# Tuning an antibody against a RelE/ParE family toxin

The target is a type II toxin-antitoxin system RelE/ParE family toxin from Streptomycetaceae.

Target sequence: MTLTLIWAPRATRQFGTLRQADHPGAKGCAAAVRCLVDEPAPPDAVPIGGSGYYRLHVGEWRAMYRLIEAEGALHVLTVGRVRG

Starting antibody Fv, numbered sequentially along each chain: VH: QVQLVQSGAEVKKPGSSVKVSCKASGGTFKDYIDGWVRQAPGQGLEWVGSVLPTRGATNYARKFQGRVTITADKSSNIAYMELTSLRFEDTAVYYCAREPYKKPTPRSFSTPSNEQVWGQGTTVTVSS VL: QSALTQPPSASGSPGQSVTISCTGTYNDDEVDIPVSWYQQHAGKVPKLMIFEVSKRASGVPDRFSGSKSGNTASLTVSGLQAEDEADYYCSSLDPDLEGIVFGGGTKLTVL

Here is the predicted structure of the unmutated complex.
């Protein structure tokens, strides 16, 4: 089965808002998220304790996601930007 | 039957550092996440952070960012939590806990583990 | 920094049911957010009881059940027994994506 990429409504809203402040970074983040369907745990993804969630790091951008086995889907839960 | 044994109690002065160790024995998880939780006297549980030893990937609670470093030595099955610039409110029992980790792939999803092993705890007392 | 609010205490008589709430869990109508529950007897290390909202950890009796509605998770202990007297903590994702957070804890007393 091929993983389906699903953006939660909250993540979509957050992405749209944050992109206004960093359009090149948003493009990189979106591309990295699309690659998760082929490699769900890339080197830039950190498991969040034992929660079953991961945080993907793309420059200053963060995306929180999980895989849902019953759906064959990867859900992007939230997106954020952090300062160093 | 994995067992976690932590280093002994420590008494520290404000401004100093502490490094607590957590060693697995009696078997080991091939891949695991090592997490750290603390509990101040008479208080609740507080998450400090975690490490995925196979990649050295760490995740720390915001209040500890800049003061905590969690590391792991896969060859010895020992993980460490170091907390610097100690304050009185850092007085607590520090627990390590581990759970098996399986890297997800597009064809093989892993669910969160229903297994956790906890160390006995390490009392860190910060007093002047 | 507990973003999860639990009542400080709860009580019940043997055989009764008690529900402990955990409010402030991350809420998204399209995605279930994992919630875990831990039991800690006095002087002992914590033990995982419930994970992924409602799944029982290995060896946990089925009289322990978990649920979630909106931003509130609940642990229900039915058929209350003396050994259920302990502190109970919920745990979930930090709403600010900073990691894991625990609730403040609930002391369950069996009368």
């Amino acid at each position: 089965m091929t993983l389906t990429l699903i953006w939660a409504p909250r993540a979509t809203r957050q992405f749209g808002t944050l992109r206004q402040a960093d359009h090149p970074g948003a493009k990189g983040c979106a591309a990295a998220v699309r690659c998760l369907v082929d490699e769900p745990a890339p080197p830039d993804a950190v498991p969040i304790g034992g929660s079953g969630y991961y945080r993907l790091h793309v420059g200053e951008w963060r995306a929180m996601y999980r895989l849902i086995e019953a759906e064959g889907a990867l859900h992007v839960l939230t997106v954020g930007r952090v300062r160093g | 039957q994995v067992q976690l044994v932590q280093s002994g109690a420590e008494v520290k002065k404000p401004g100093s550092s502490v490094k607590v160790s957590c060693k697995a024995s009696g078997g080991t998880f091939k891949d695991y996440i090592d997490g750290w939780v603390r509990q101040a006297p008479g208080q609740g549980l507080e998450w400090v952070g975690s490490v995925l030893p196979t990649r050295g990937a760490t995740n720390y609670a915001r209040k500890f960012q800049g003061r905590v470093t969690i590391t792991a030595d896969k060859s010895s099955n020992i993980a460490y939590m170091e907390l610097t610039s100690l304050r009185f409110e850092d007085t607590a029992v520090y627990y390590c806990a581990r759970e098996p980790y399986k890297k997800p792939t597009p064809r093989s999803f892993s669910t969160p583990s229903n297994e956790q092993v906890w160390g006995q705890g390490t009392t860190v007392t910060v007093s002047s | 920094q507990s973003a999860l609010t639990q009542p400080p205490s709860a009580s019940g008589s043997p055989g009764q049911s008690v529900t402990i709430s955990c409010t402030g869990t991350y809420n998204d109508d399209e995605v279930d957010i994992p919630v875990s529950w831990y039991q800690q007897h006095a002087g002992k290390v914590p033990k995982l009881m419930i994970f992924e909202v409602s799944k029982r950890a290995s060896g946990v009796p089925d009289r322990f059940s978990g649920s979630k509605s909106g931003n509130t998770a609940s642990l229900t202990v039915s058929g209350l027994q003396a050994e259920d007297e302990a502190d109970y903590y919920c745990s979930s994702l930090d709403p600010d994506l900073e990691g894991i957070v625990f609730g403040g804890g609930t002391k369950l007393t069996v009368l």

Every structure and binding outcome here is predicted by computation rather than measured.

## Candidate 1

Q: Heavy E99 hydrogen-bonds to target G50's backbone, heavy Y101 meets target P47 and Y54, and light V31 touches target H75 and L77. Are heavy E99->M, heavy Y101->Q and light V31->I together likely to hurt the interaction?

A: Yes, they are predicted to hurt it. Heavy M99 loses the backbone bond, heavy Q101 retains a hydrogen bond to target Y54 without the ring's packing, and light I31 trades target H75 for A8. No single mutation can be blamed.

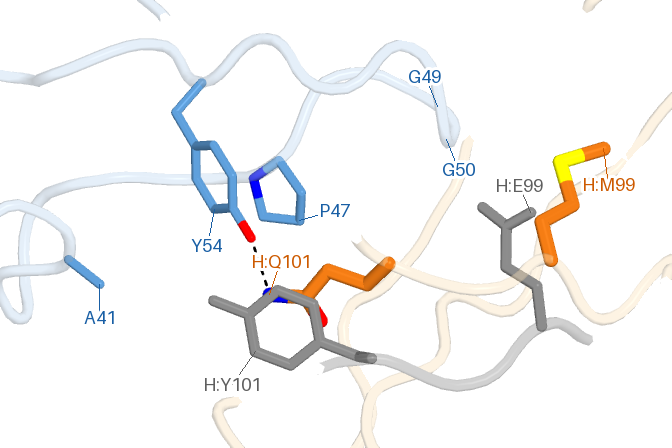
Heavy Y101->Q and E99->M near target P47, G50 and Y54, with old side chains gray, new ones orange and target residues blue. Dashes in these pictures mark polar contacts in a single prediction; only those that persist from model to model count as bonds in the text.

## Candidate 2

Q: Heavy R55, in CDR-H2, hydrogen-bonds to the target backbone at A41, P42, P43 and A45. What is heavy R55->W likely to do to binding?

A: Nothing much, by prediction. Tryptophan keeps only the packing against target P43, suggesting those hydrogen bonds are dispensable. The working design stands.

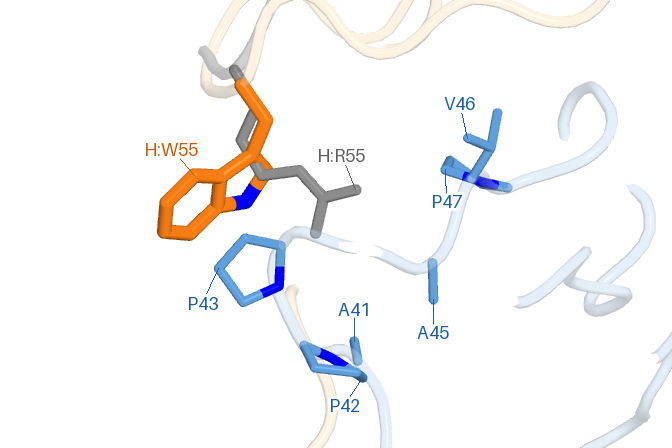
Heavy R55->W beside target A41, P42, P43 and A45.

## Candidate 3

Q: Light E98, in CDR-L3, grazes target R55. Is light E98->L better, worse or a tie?

A: A predicted tie. Leucine settles against target R55 and M64 without evident benefit, so glutamate stays.

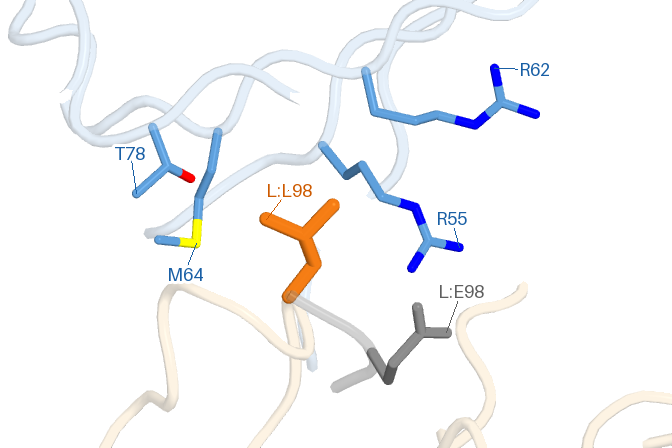
Light E98->L near target R55, R62 and M64.

## Candidate 4

Q: Heavy G56, in CDR-H2, makes no lasting target contact. Would heavy G56->D compromise the binder's hold?

A: Unlikely; the predicted hold tightens, and this becomes the working design. Aspartate makes no lasting contact either. Elsewhere, the light chain gains packing against target A8, R66 and M64 while other contacts disappear, so the contacts offer no clear explanation.

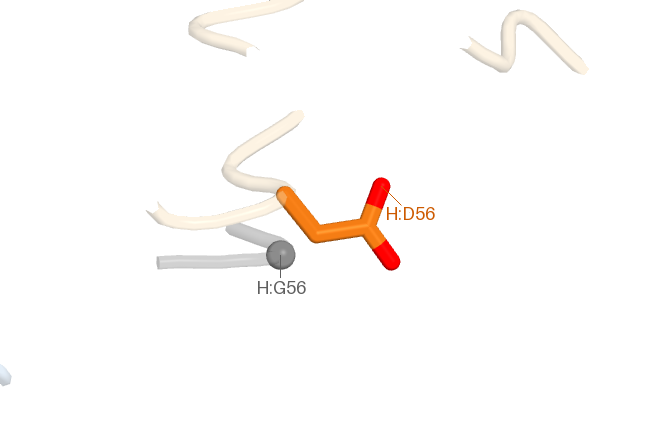
Heavy G56->D, with no target residue close enough to show.

## Candidate 5

Q: Heavy P104, in CDR-H3, nestles among target P40, A41, Y54 and L67. Is heavy P104->L an upgrade?

A: No, a large predicted downgrade. Leucine loses target A41 but keeps the other three. Proline's compact ring restricts the backbone and may hold this loop in a shape that fits.

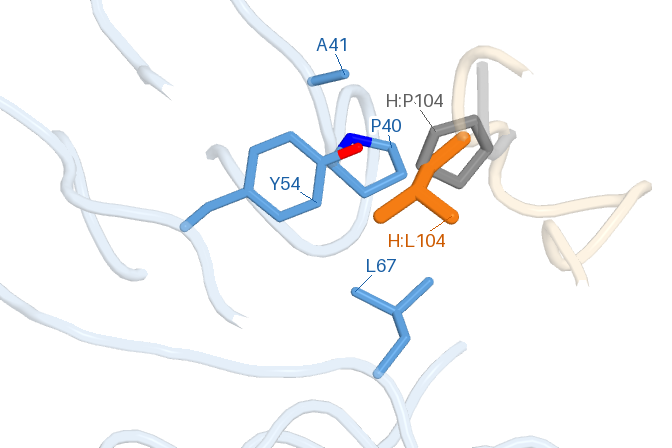
Heavy P104->L among target P40, A41, Y54 and L67.

## Candidate 6

Q: Heavy P104 occupies that same patch, heavy S110 brushes target E69, and light P95 contacts target T78. Are heavy P104->I, heavy S110->T and light P95->F a good idea or a bad one?

A: A bad one; predicted binding drops. Heavy I104 misses target A41 and heavy T110 has no stable partner, though light F95 spreads across target Y53, M64, L77 and T78. Losing the heavy-chain proline is a plausible cause, but is not isolated here.

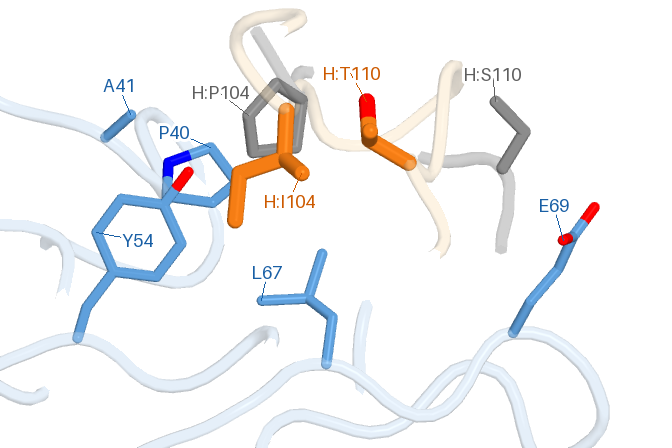
Heavy P104->I and S110->T near target P40, A41, Y54, L67 and E69.

## Candidate 7

Q: Heavy T58 skims target V46 and R55, heavy P104 sits by target Y54, and light L93 touches target I48, Y53 and M64. Are heavy T58->N, heavy P104->V and light L93->E likely to hurt the interaction?

A: Yes, the prediction is far worse, and the pose is too uncertain to read contacts from. Removing the proline and placing a charge against a hydrophobic patch could both contribute.

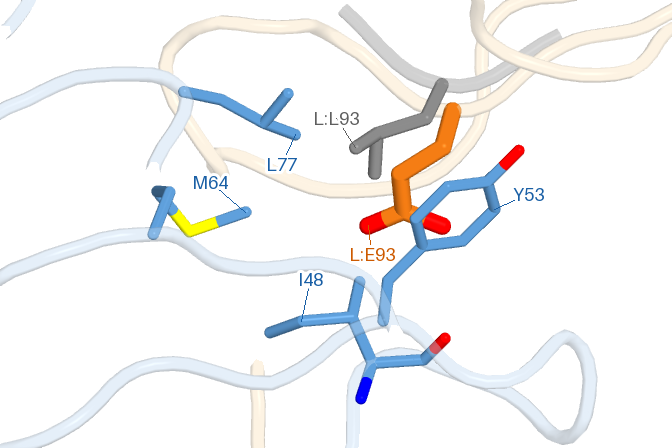
Light L93->E, laid onto the earlier design's pose, near target I48, Y53, M64 and L77.

## Candidate 8

Q: Heavy P104 touches target P40, A41, Y54 and L67. What is heavy P104->I alone likely to do?

A: It diminishes predicted binding. Like leucine, isoleucine keeps three of those partners and loses target A41. Hydrophobicity apparently cannot replace proline's shape, so proline stays.

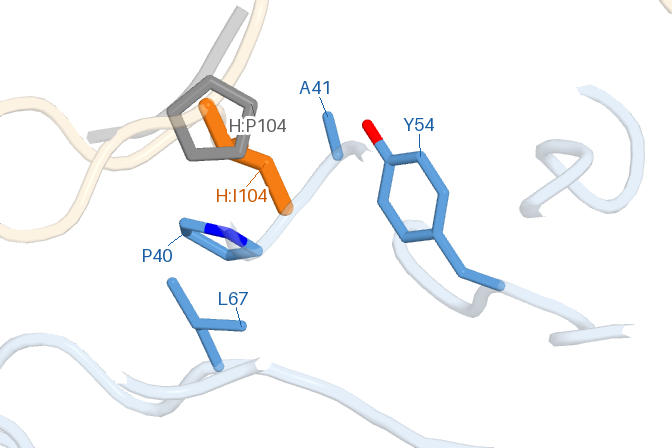
Heavy P104->I among target P40, A41, Y54 and L67.

## Candidate 9

Q: Heavy S50 hydrogen-bonds to target G49's backbone, light I33 touches target Y53, and light L93 lies against target I48, Y53 and M64. Is combining heavy S50->D, light I33->V and light L93->F better, worse or a tie?

A: Better, by prediction, and all three join the working design. Heavy D50 keeps the bond and adds packing against target G49, light V33 retains target Y53, and light F93 additionally reaches target L77. The aromatic ring may fill this hydrophobic patch more fully, but the credit cannot be divided.

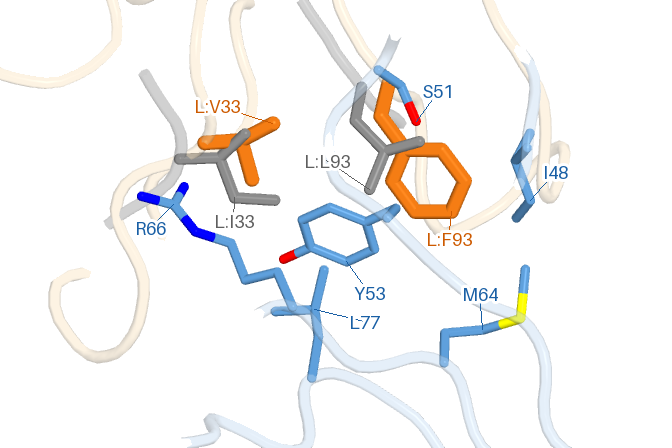
Light L93->F and I33->V near target I48, Y53, M64 and L77.

## Candidate 10

Q: Light V31, in CDR-L1, rests against target A8 and L77. Would light V31->D compromise the hold?

A: Unlikely; the modelled hold tightens, and the mutation is kept. Aspartate still touches target L77 while forming a hydrogen bond to target Y53 and a salt bridge with target R66. Its carboxylate probably satisfies polar partners that valine cannot.

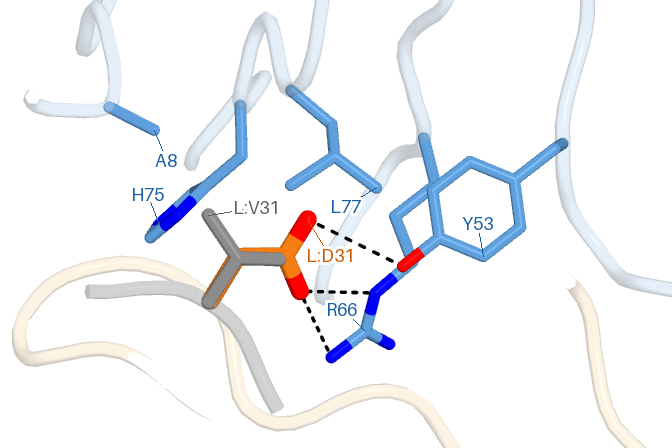
Light V31->D near target A8, Y53, R66 and L77.

## Candidate 11

Q: Light I100, in CDR-L3, presses against target I48 and S51. Is light I100->R an upgrade?

A: No, a steep predicted downgrade. Arginine gives up both contacts and only grazes target G49 and G50. A long, charged side chain probably fits poorly against this uncharged stretch of loop.

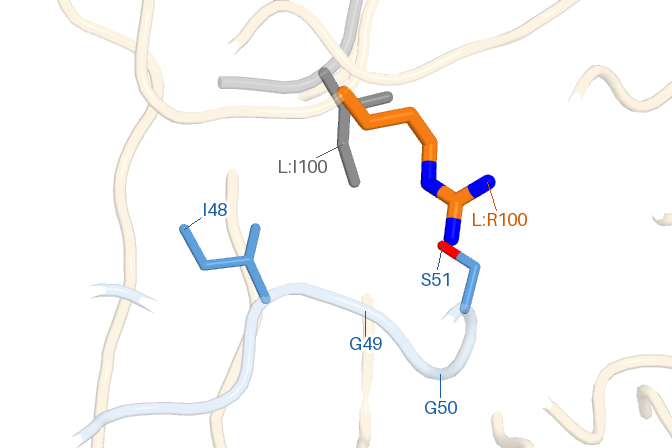
Light I100->R beside target I48, G49, G50 and S51.

## Candidate 12

Q: Heavy F109, in CDR-H3, covers target L3, L67, I68 and E69. Heavy F109->W: good idea or bad?

A: Neither, really; predicted binding holds steady. Tryptophan keeps those contacts and adds target G72. Phenylalanine seems large enough already, and stays.

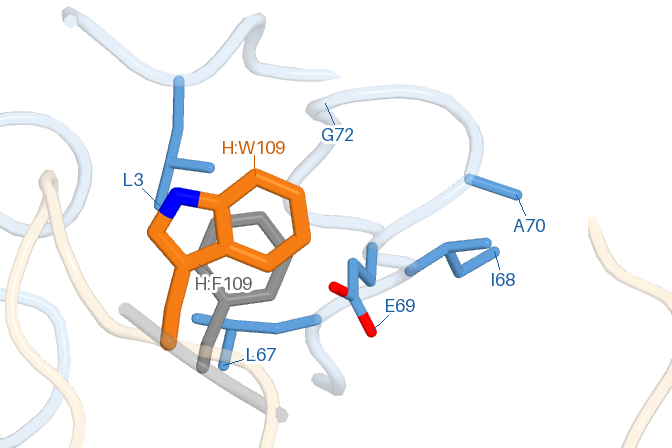
Heavy F109->W near target L3, L67, I68, E69 and G72.

## Candidate 13

Q: Heavy N59, in CDR-H2, touches target I48 and hydrogen-bonds to target R55 and the backbone of target P47. Is heavy N59->Y likely to hurt the interaction?

A: No, it is predicted to stay about the same. Tyrosine leans on target I48 and R55, perhaps offsetting the lost hydrogen bonds with packing. It is not adopted.

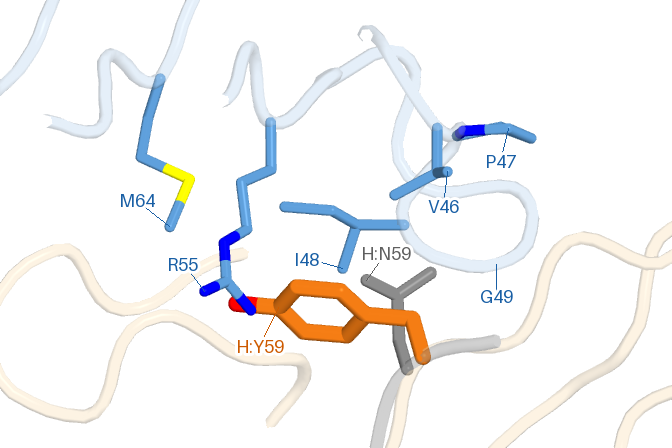
Heavy N59->Y beside target P47, I48 and R55.

## Candidate 14

Q: Light D28, in CDR-L1, only skirts target A8, P9 and R10. What is light D28->G likely to do?

A: Little change in binding is expected, so aspartate stays. Glycine has no consistent contact, while light D31 and D32 gain salt bridges to target R10 and R66, respectively, and light Y26 loses packing. These shifts may cancel.

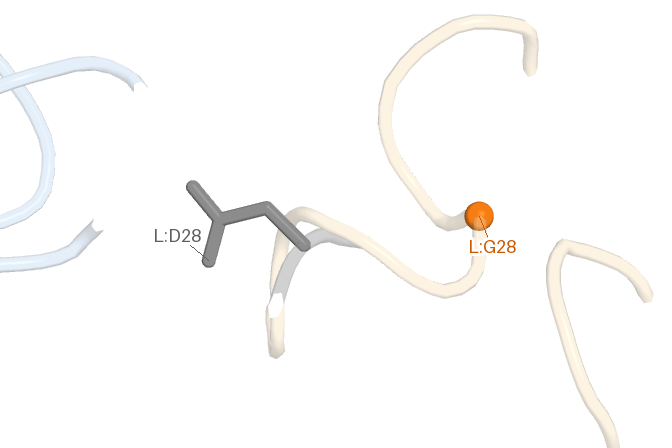
Light D28->G, with the old binder laid onto the new pose and no target residue close enough to show.

## Candidate 15

Q: Heavy R55 now hydrogen-bonds to the backbone of target P42, P43 and A45. Is heavy R55->K better, worse or a tie?

A: A computed tie, so arginine stays. Lysine keeps the bonds to target P42 and A45. Together with the tryptophan result, this suggests a tolerant position.

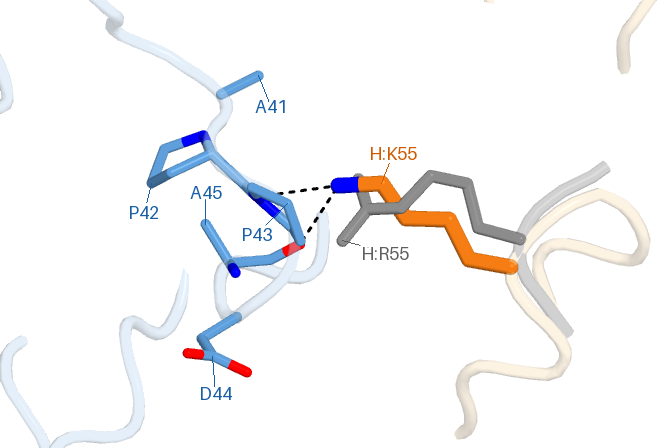
Heavy R55->K beside target P42, P43 and A45.

## What this target wants

The best design is candidate 10, carrying heavy S50->D and G56->D with light V31->D, I33->V and L93->F. Its predicted binding is far better than the starting design's, with a confidently modelled interface.

Final sequence: VH: QVQLVQSGAEVKKPGSSVKVSCKASGGTFKDYIDGWVRQAPGQGLEWVGDVLPTRDATNYARKFQGRVTITADKSSNIAYMELTSLRFEDTAVYYCAREPYKKPTPRSFSTPSNEQVWGQGTTVTVSS VL: QSALTQPPSASGSPGQSVTISCTGTYNDDEDDVPVSWYQQHAGKVPKLMIFEVSKRASGVPDRFSGSKSGNTASLTVSGLQAEDEADYYCSSFDPDLEGIVFGGGTKLTVL

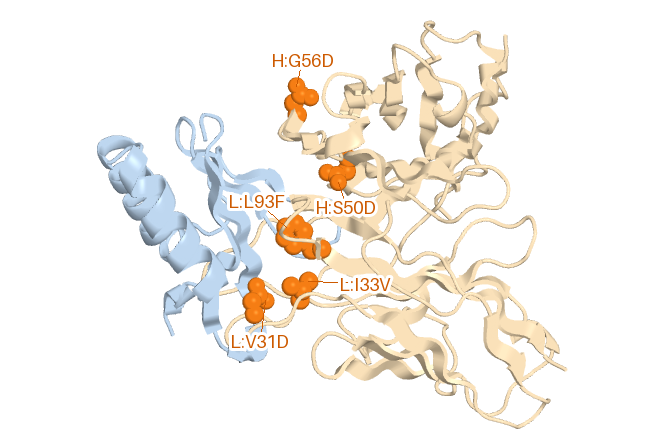
The final complex, with the target pale blue, the binder pale orange and side chains changed from the start as orange spheres.

The predictions favor close-fitting nonpolar side chains in two regions. Heavy P104 fits target P40, A41, Y54 and L67, where neither leucine nor isoleucine can stand in. Light F93, adopted within a triple mutation, covers target I48, Y53, M64 and L77, while light I100 meets target I48 and S51.

They also favor aspartate at light 31, facing target Y53 and R66, and at heavy 56, for unclear reasons. Heavy D50 and light V33 fit well, though their individual value is untested.

Either aromatic tried serves at heavy 109, and heavy 55, heavy 59, light 28 and light 98 tolerate the mutations tested, so extra contacts alone promise little. The changes to avoid, by these predictions, are replacing heavy P104 and putting arginine at light 100. Glutamate at light 93 and the loss of heavy E99 and Y101 also look risky, although they are tested only in combinations.